Student: What is the target?

Tutor: It is Cmr5 from Pyramidobacter, a protein associated with the type III-B CRISPR RAMP module.

Student: I have its sequence, possibly a single domain: MLTNGQKMARAAFTAVKKVCAGGKYEDYKRFALSFPCLIHSCGLVQAATFADAKGQTKYLEGLQEVLQNVETGCSDDLVASAREADLKEYMRLSRRALEAAAWIKRCCESLDGAENGGPR

And the starting 66-residue minibinder: MKSLEEQFLDVLEEYEDDEELNEEKIIVQVVSFLQAQGGKDINSEEYKEKIKKIRKILEEFLKKRS

In silico complex, binder last:
């Protein structure tokens, strides 16, 4: 039986590997490395809306997929879910989203270590 | 209907065992929530008073935990 953290980690790794295979990884990684801080500084809805406005579709899809693996009833539209939530659900979703974003960031950092290809 | 303060007390029950709890990070999310619910009137005196009450509740919660 997997814990929620183990489910998130596996889903995050899957999401990152899909982007690596697709060939647009560098822009995705830059965004993924910064997104946890964006949630902390601006809040969940603003961070997710910013990602959408910047066209980070693959990032949002991966984040939503990770959340769906551990959050019963989470929709495939994080921004809509956050706007429709009451305070309790909003705070819970924010904690889950931060955990998911942190796992995606860790996965990107792990691939950097394996490649060790330098800063560019 | 529950006041925002009563709703926030319910939220804090989920943080009772959270040792990484950070006051400013929680307040940022509450402000973010209110902004999403009320549009862009975040500078109104009503919103400012709501945040002051929430911050006071959180500070009292943190004192009781230590």
């Amino acid at each position: 039986m997997l814990t929620n953290g183990q489910k998130m980690a596996r889903a995050a790794f899957t999401a990152v590997k899909k982007v690596c295979a697709g060939g647009k990884y560098e822009d995705y990684k830059r965004f993924a490395l910064s997104f946890p801080c964006l949630i902390h500084s601006c809040g969940l809805v603003q961070a997710a809306t910013f990602a959408d406005a910047k066209g980070q579709t693959k990032y949002l899809e991966g984040l939503q997929e990770v959340l769906q693996n551990v959050e019963t009833g989470c929709s495939d539209d994080l921004v809509a879910s956050a706007r429709e939530a009451d305070l309790k659900e909003y705070m819970r979703l924010s904690r889950r989203a931060l955990e998911a974003a942190a796992w995606i960031k860790r996965c990107c950092e792990s691939l950097d270590g394996a490649e060790n290809g330098g800063p560019r | 209907m529950k006041s925002l303060e009563e709703q926030f007390l319910d939220v804090l029950e989920e943080y009772e065992d959270d040792e990484e709890l950070n006051e400013e990070k929680i307040i940022v999310q509450v402000v973010s929530f209110l902004q999403a619910q009320g549009g862009k009137d975040i500078n109104s005196e009503e919103y400012k008073e709501k945040i002051k009450k929430i911050r006071k509740i959180l500070e009292e919660f943190l004192k009781k935990r230590s």

Where do they meet?

Tutor: The binder's first two helices lie against a mostly helical site, around target residues Ile39 to Gln46 and Arg83 to Leu98. All structures and binding effects here are computed, not measured.

Student: The first trial changes the binder by Y15F, V30L, Q35M and A36L. The old residues contact target Arg95, Met91, Gln46 and Val45, respectively. Is the prediction better, worse or the same?

Tutor: Worse. Phe15 and Leu36 reach more of the target, but Met35 loses the hydrogen bond to target Gln46, and binder Gln7 and Phe8 leave target Leu87. Added bulk may shift the first helix.

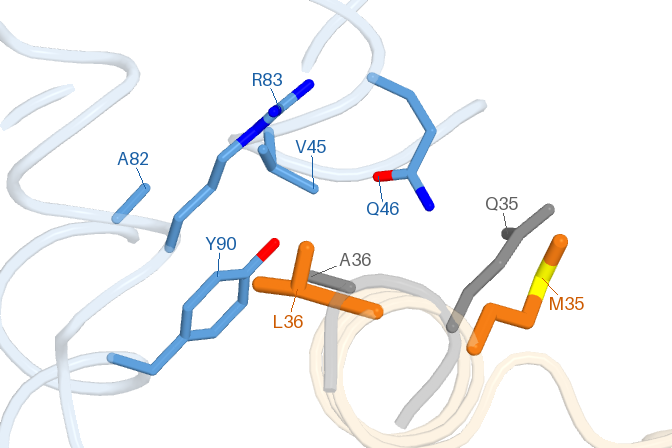
A36L and Q35M near target Val45, Gln46, Arg83 and Tyr90, with old side chains gray, new ones orange and target residues blue. Here and below, any dashes link polar atoms that lie close in one sampled model; some don't hold up in repeat predictions, and the text doesn't count them.

Student: Assume V11D and Y15Q. Val11 nestles against target Leu87, Lys88 and Met91, and Tyr15 against Arg95. Is binding predicted to drop?

Tutor: Yes, sharply, with no reliable placement of the binder. Burying a charge against leucine and methionine is a likely cost.

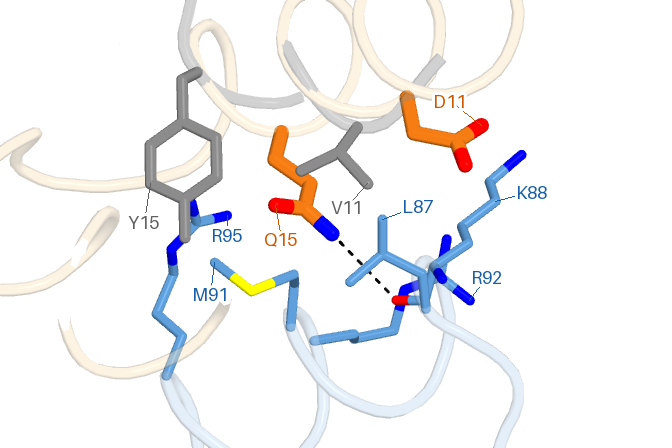
V11D and Y15Q near target Leu87, Lys88, Met91 and Arg95.

Student: Would Y15Q with I26L make a stronger or weaker candidate? Tyr15 meets target Arg95, and Ile26 grazes Met91.

Tutor: Weaker, the models suggest. Both contacts persist, but salt bridges to target Arg92 and Arg95 disappear. Tyrosine's ring may help position the arginines. The milder loss also hints that V11D hurt the previous trial.

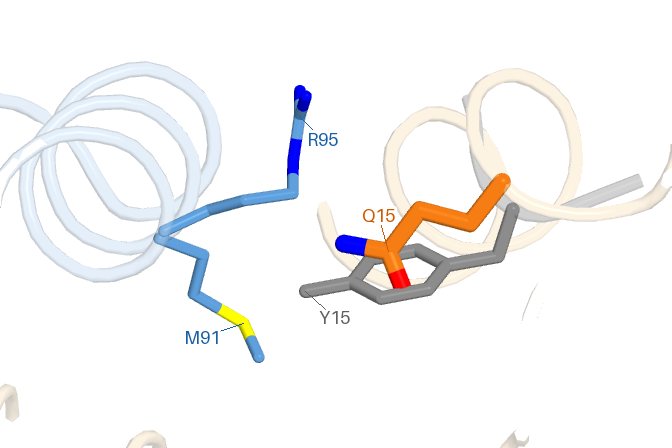
Y15Q near target Met91 and Arg95.

Student: How do F33H and Q35F compare? Phe33 lies against target Asp86, Leu87 and Tyr90, and Gln35 hydrogen-bonds to Gln46.

Tutor: About the same in prediction, so neither is kept. His33 holds those contacts and hydrogen-bonds to target Leu87's backbone, while Phe35 finds no lasting partner. Another flat ring apparently serves at 33.

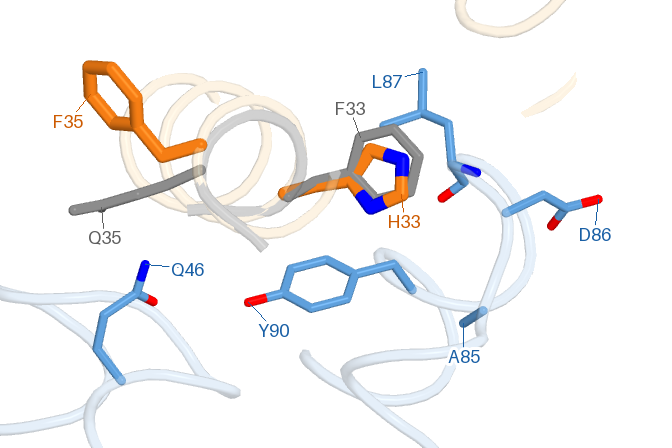
F33H and Q35F near target Gln46, Asp86, Leu87 and Tyr90.

Student: Suppose F8Y, E14D, Y15F and F33P. Phe8 touches target Leu87, Glu14 pairs with Lys88 and Arg92, and Tyr15 and Phe33 sit as before. Does predicted binding fall?

Tutor: Yes, steeply, and the binder's position becomes uncertain. Proline is my suspect, since it removes the ring and disrupts helical hydrogen bonding.

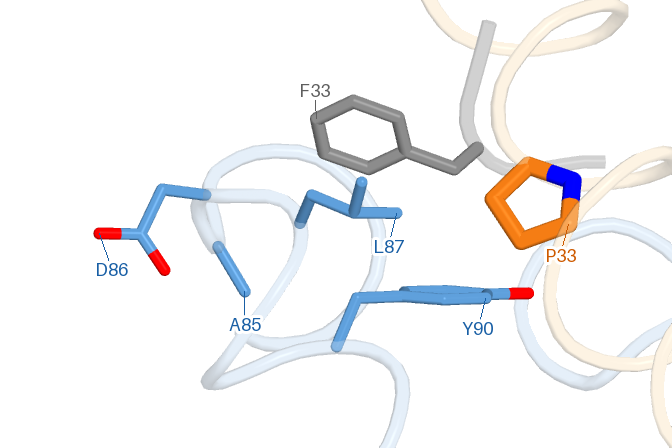
F33P near target Asp86, Leu87 and Tyr90.

Student: Stronger or weaker with L4I and E14D? Leu4 skims target Leu87, and Glu14 has those two salt bridges.

Tutor: Predicted stronger, so this becomes the working design. Ile4 still skims target Leu87. Asp14 keeps Arg92 and gains a backbone hydrogen bond with Arg95, while binder Asp10 and Glu13 engage target Lys88. The shorter acid may redistribute the pairings, though neither change is isolated.

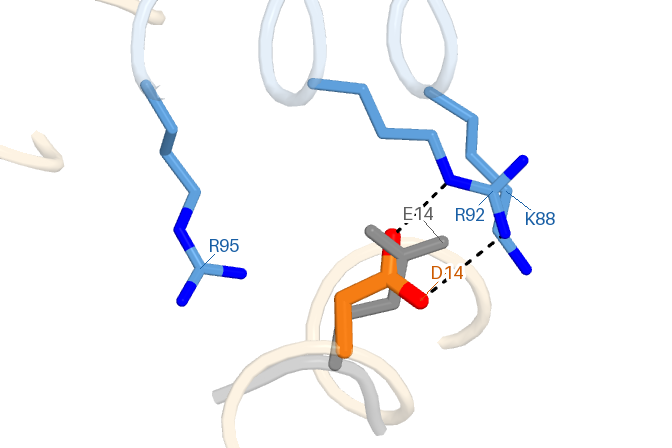
E14D near target Lys88, Arg92 and Arg95.

Student: Next come D10E, D18R, Q29S and Q35N. Asp10 bonds with target Lys88, Asp18 pairs with Arg95, and Gln35 now just brushes Gln46. Gln29 hydrogen-bonds to target Ser94 and the Ile39 and Leu44 backbone. Better, worse or the same?

Tutor: Predicted worse. Glu10 and Arg18 lose their partners, and Ser29 contacts only target Met91. Lost hydrogen bonds could matter, as could placing a positive charge near target Arg95.

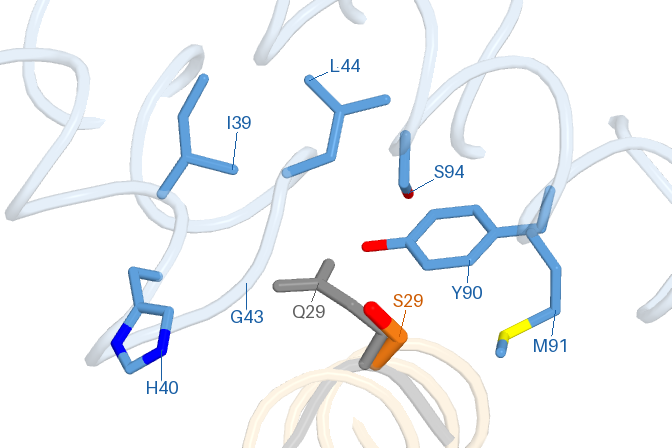
Q29S near target Ile39, Leu44, Met91 and Ser94.

Student: Assume S32W and Q35A. Ser32 sits against target Gly43 and hydrogen-bonds with Gln46 and Tyr90; Gln35 brushes Gln46. Is a drop predicted?

Tutor: Yes, a large one. Trp32 lies over target Ser41 to Gly43 without serine's hydrogen bonds, and Ala35 has no stable contact. The spot probably needs something small and polar.

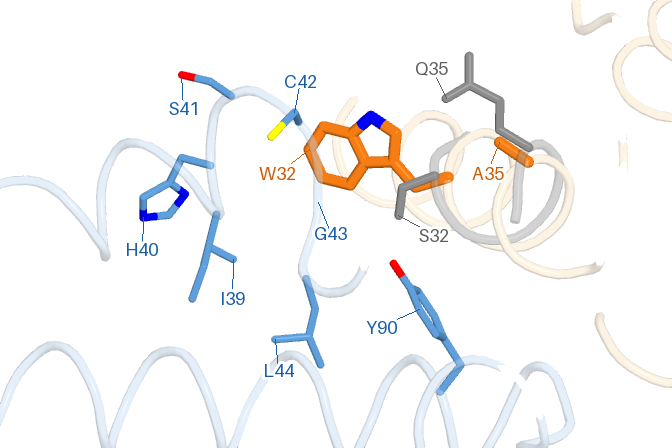
S32W and Q35A near target Ser41, Cys42, Gly43 and Tyr90.

Student: Would V28Y with Q29E be stronger or weaker? Val28 skims target Ile39 to Gly43, and Gln29 has its hydrogen bonds.

Tutor: Far weaker, by prediction. Tyr28 bonds to that stretch's backbone, but Glu29 abandons its hydrogen bonds for target Arg95. Glutamate cannot donate to backbone carbonyls, and tyrosine may crowd the site.

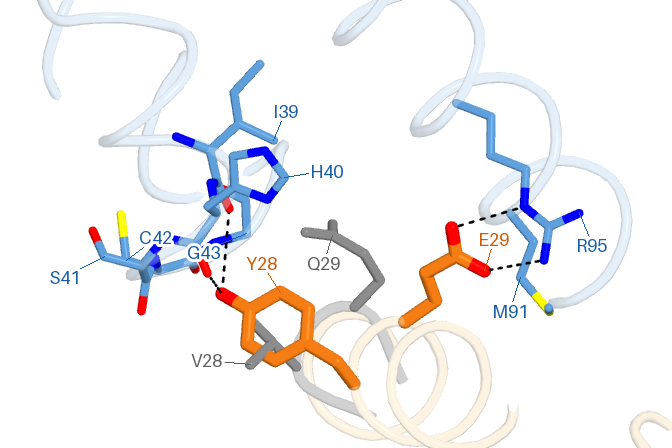
Q29E and V28Y near target Ile39 to Gly43, Met91 and Arg95.

Student: How do D14A and I26V compare with the working design? Asp14 engages target Arg92 and Arg95, and Ile26 grazes Met91.

Tutor: Predicted worse. Val26 still grazes it and Ala14 keeps the backbone bond, but the salt bridge to target Arg92 goes, along with links to Lys88. Losing an acid beside this basic patch plausibly costs.

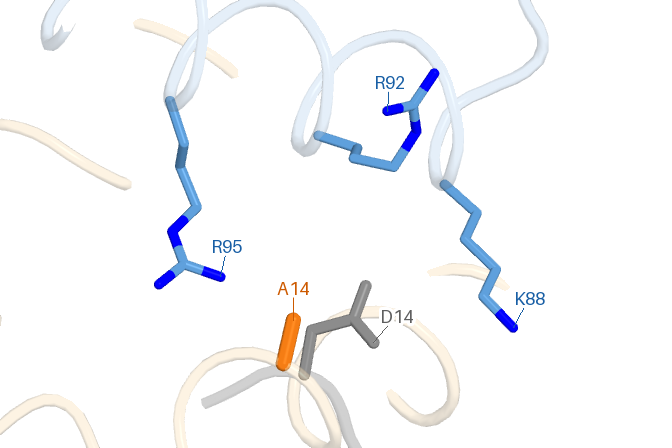
D14A near target Lys88, Arg92 and Arg95.

Student: Suppose I4L and I26Y, where the isoleucines lightly touch target Leu87 and Met91, respectively. Does predicted binding fall?

Tutor: Yes, greatly. Tyr26 presses closer to target Met91, while Asp14 trades Arg92 for Lys88. Ring bulk or the return of Leu4 may be responsible; the contacts do not settle it.

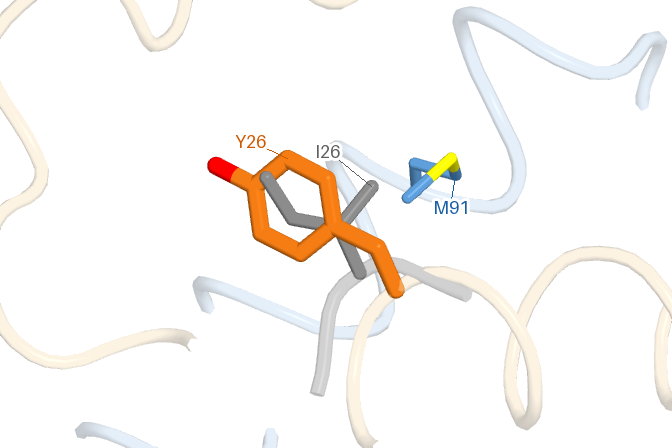
I26Y beside target Met91.

Student: Stronger or weaker with F8L, F33R, Q35H and A36R? Both phenylalanines meet target Leu87, while Gln35 and Ala36 skim Gln46 and Val45.

Tutor: Much weaker in the models, with no dependable bound arrangement. Two new arginines probably suit this partly hydrophobic, already basic surface poorly.

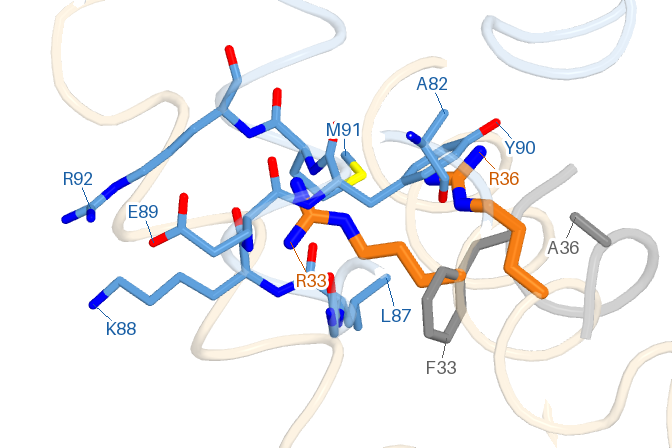
F33R and A36R, laid onto the earlier design's pose, near target Asp86, Leu87 and Tyr90.

Student: Take I4L, K25A, S32V and F33L. Ile4 and Phe33 touch target Leu87, Lys25 meets His40, and Ser32 bonds with Gln46 and Tyr90. Better, worse or the same?

Tutor: Predicted far worse, without a trustworthy placement. Removing both serine's hydroxyl and the neighboring ring may undermine the fit around target Tyr90.

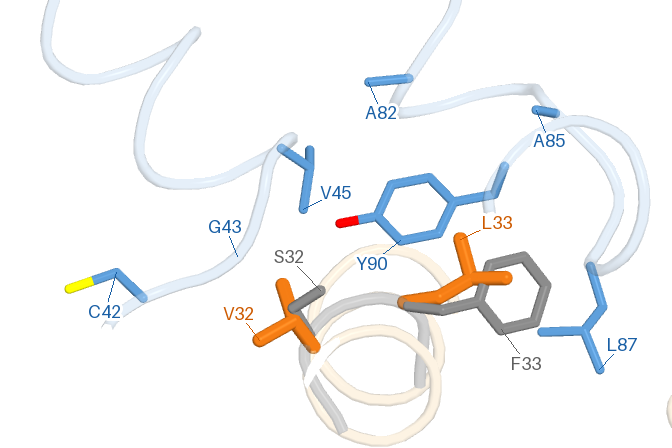
S32V and F33L near target Gly43, Leu87 and Tyr90.

Student: Assume E20N, N22D, K25F and Q37K. Only Lys25 has a consistent partner, target His40. Is a drop predicted?

Tutor: No, a rise, and all four enter the working design. Phe25 spans target His40, Ser94, Arg95 and Leu98, Asp22 hydrogen-bonds to His40, and Lys37 bonds to the Arg83 and Ala85 backbone. Asn20 stays free. Together these seem to outweigh Asp14's lost bonds.

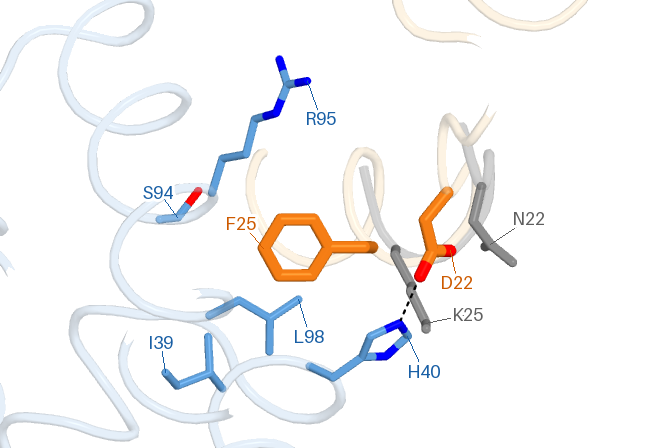
K25F and N22D near target His40, Ser94, Arg95 and Leu98.

Student: Would M1S and Y47F be stronger or weaker? Neither binder residue holds a target contact.

Tutor: Predicted stronger, and both are kept. The new residues also stay clear, although binder Ser32 fits more closely with target Gln46 and Tyr90. The effect is presumably indirect.

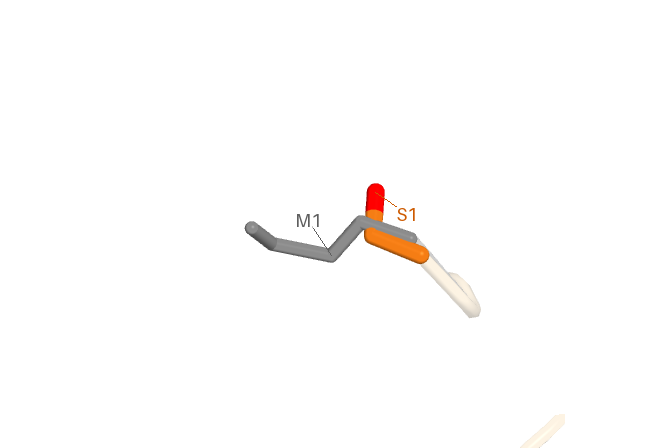
M1S, with no target residue close enough to draw.

Student: What about V11Y, Q29L, S32H and Q35H? Val11 rests on target Leu87, Lys88 and Met91, Gln29 and Ser32 make their hydrogen bonds, and Gln35 skims Gln46. Better, worse or the same?

Tutor: Predicted far worse. Tyr11 loses target Leu87, and Leu29 and His32 make contact without hydrogen bonds. Bulk in these snug positions is a plausible cause.

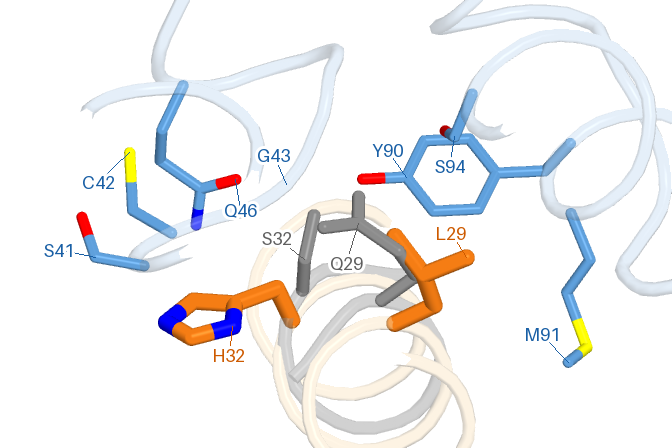
S32H and Q29L near target Cys42, Gln46, Tyr90 and Met91.

Student: Suppose Q7I and Q29S. Gln7 touches target Leu87, and Gln29 bonds to the Ile39 and Leu44 backbone. Does predicted binding fall?

Tutor: No, it stays about level, and neither is kept. Ile7 retains target Leu87, while Ser29 touches only Met91. Gln29's bonds thus seem dispensable here, perhaps offset by Ile7 or the contacts added earlier.

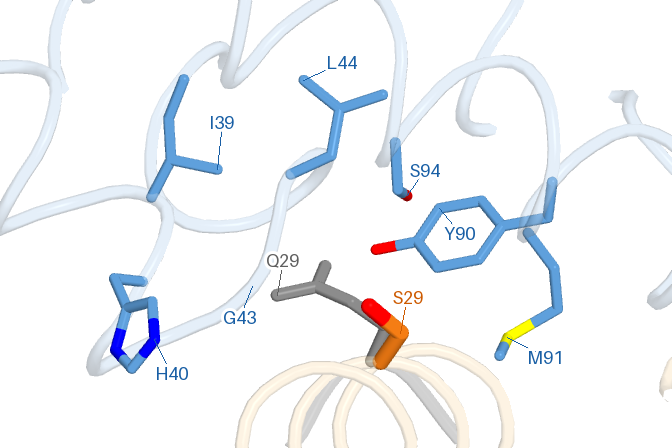
Q29S near target Ile39, Leu44, Met91 and Ser94.

Student: Stronger or weaker with E23K and E45K? Neither binder glutamate has a regular target partner.

Tutor: Neither; the predictions look equivalent, so the working design stands. The lysines also stay unengaged, which probably explains it.

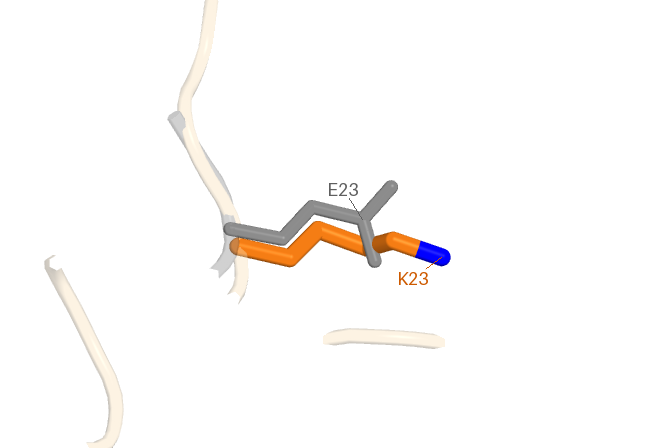
E23K, with no target residue close enough to draw.

Student: Which design is best overall?

Tutor: The one carrying M1S, L4I, E14D, E20N, N22D, K25F, Q37K and Y47F. It is predicted to bind far better than the start, with a confidently modelled interface.

Its sequence is: SKSIEEQFLDVLEDYEDDENLDEEFIIVQVVSFLQAKGGKDINSEEFKEKIKKIRKILEEFLKKRS

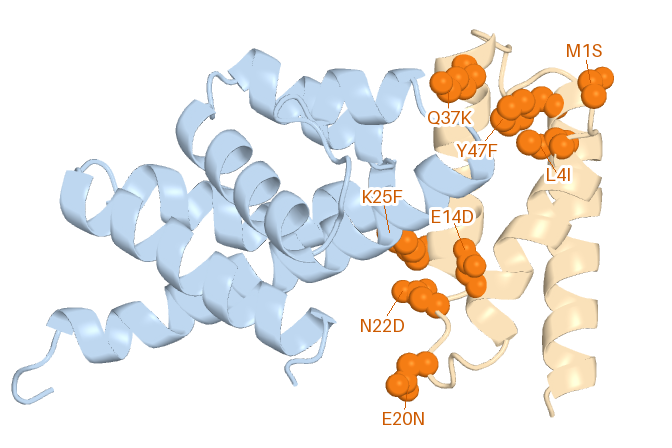
The final complex, with the target pale blue, the binder pale orange and side chains differing from the start as orange spheres.

Student: So what does this target want?

Tutor: The predictions favor hydrophobic cover for target Leu87, Tyr90 and Met91, from binder Phe8, compact Val11 and Val30, and a flat ring at 33. They favor small, polar Ser32 near target Gly43, and binder Tyr15 and Asp18 beside target Arg95. Gln29 supplies backbone hydrogen bonds, though serine can be tolerated. Binder Asp22, Phe25 and Lys37 extend the interface, with the credit shared.

They disfavor charge at binder position 11, proline or arginine at 33, and bulk at 26, 28 or 32, although each came with other changes. Extra contacts alone do not ensure better predicted binding.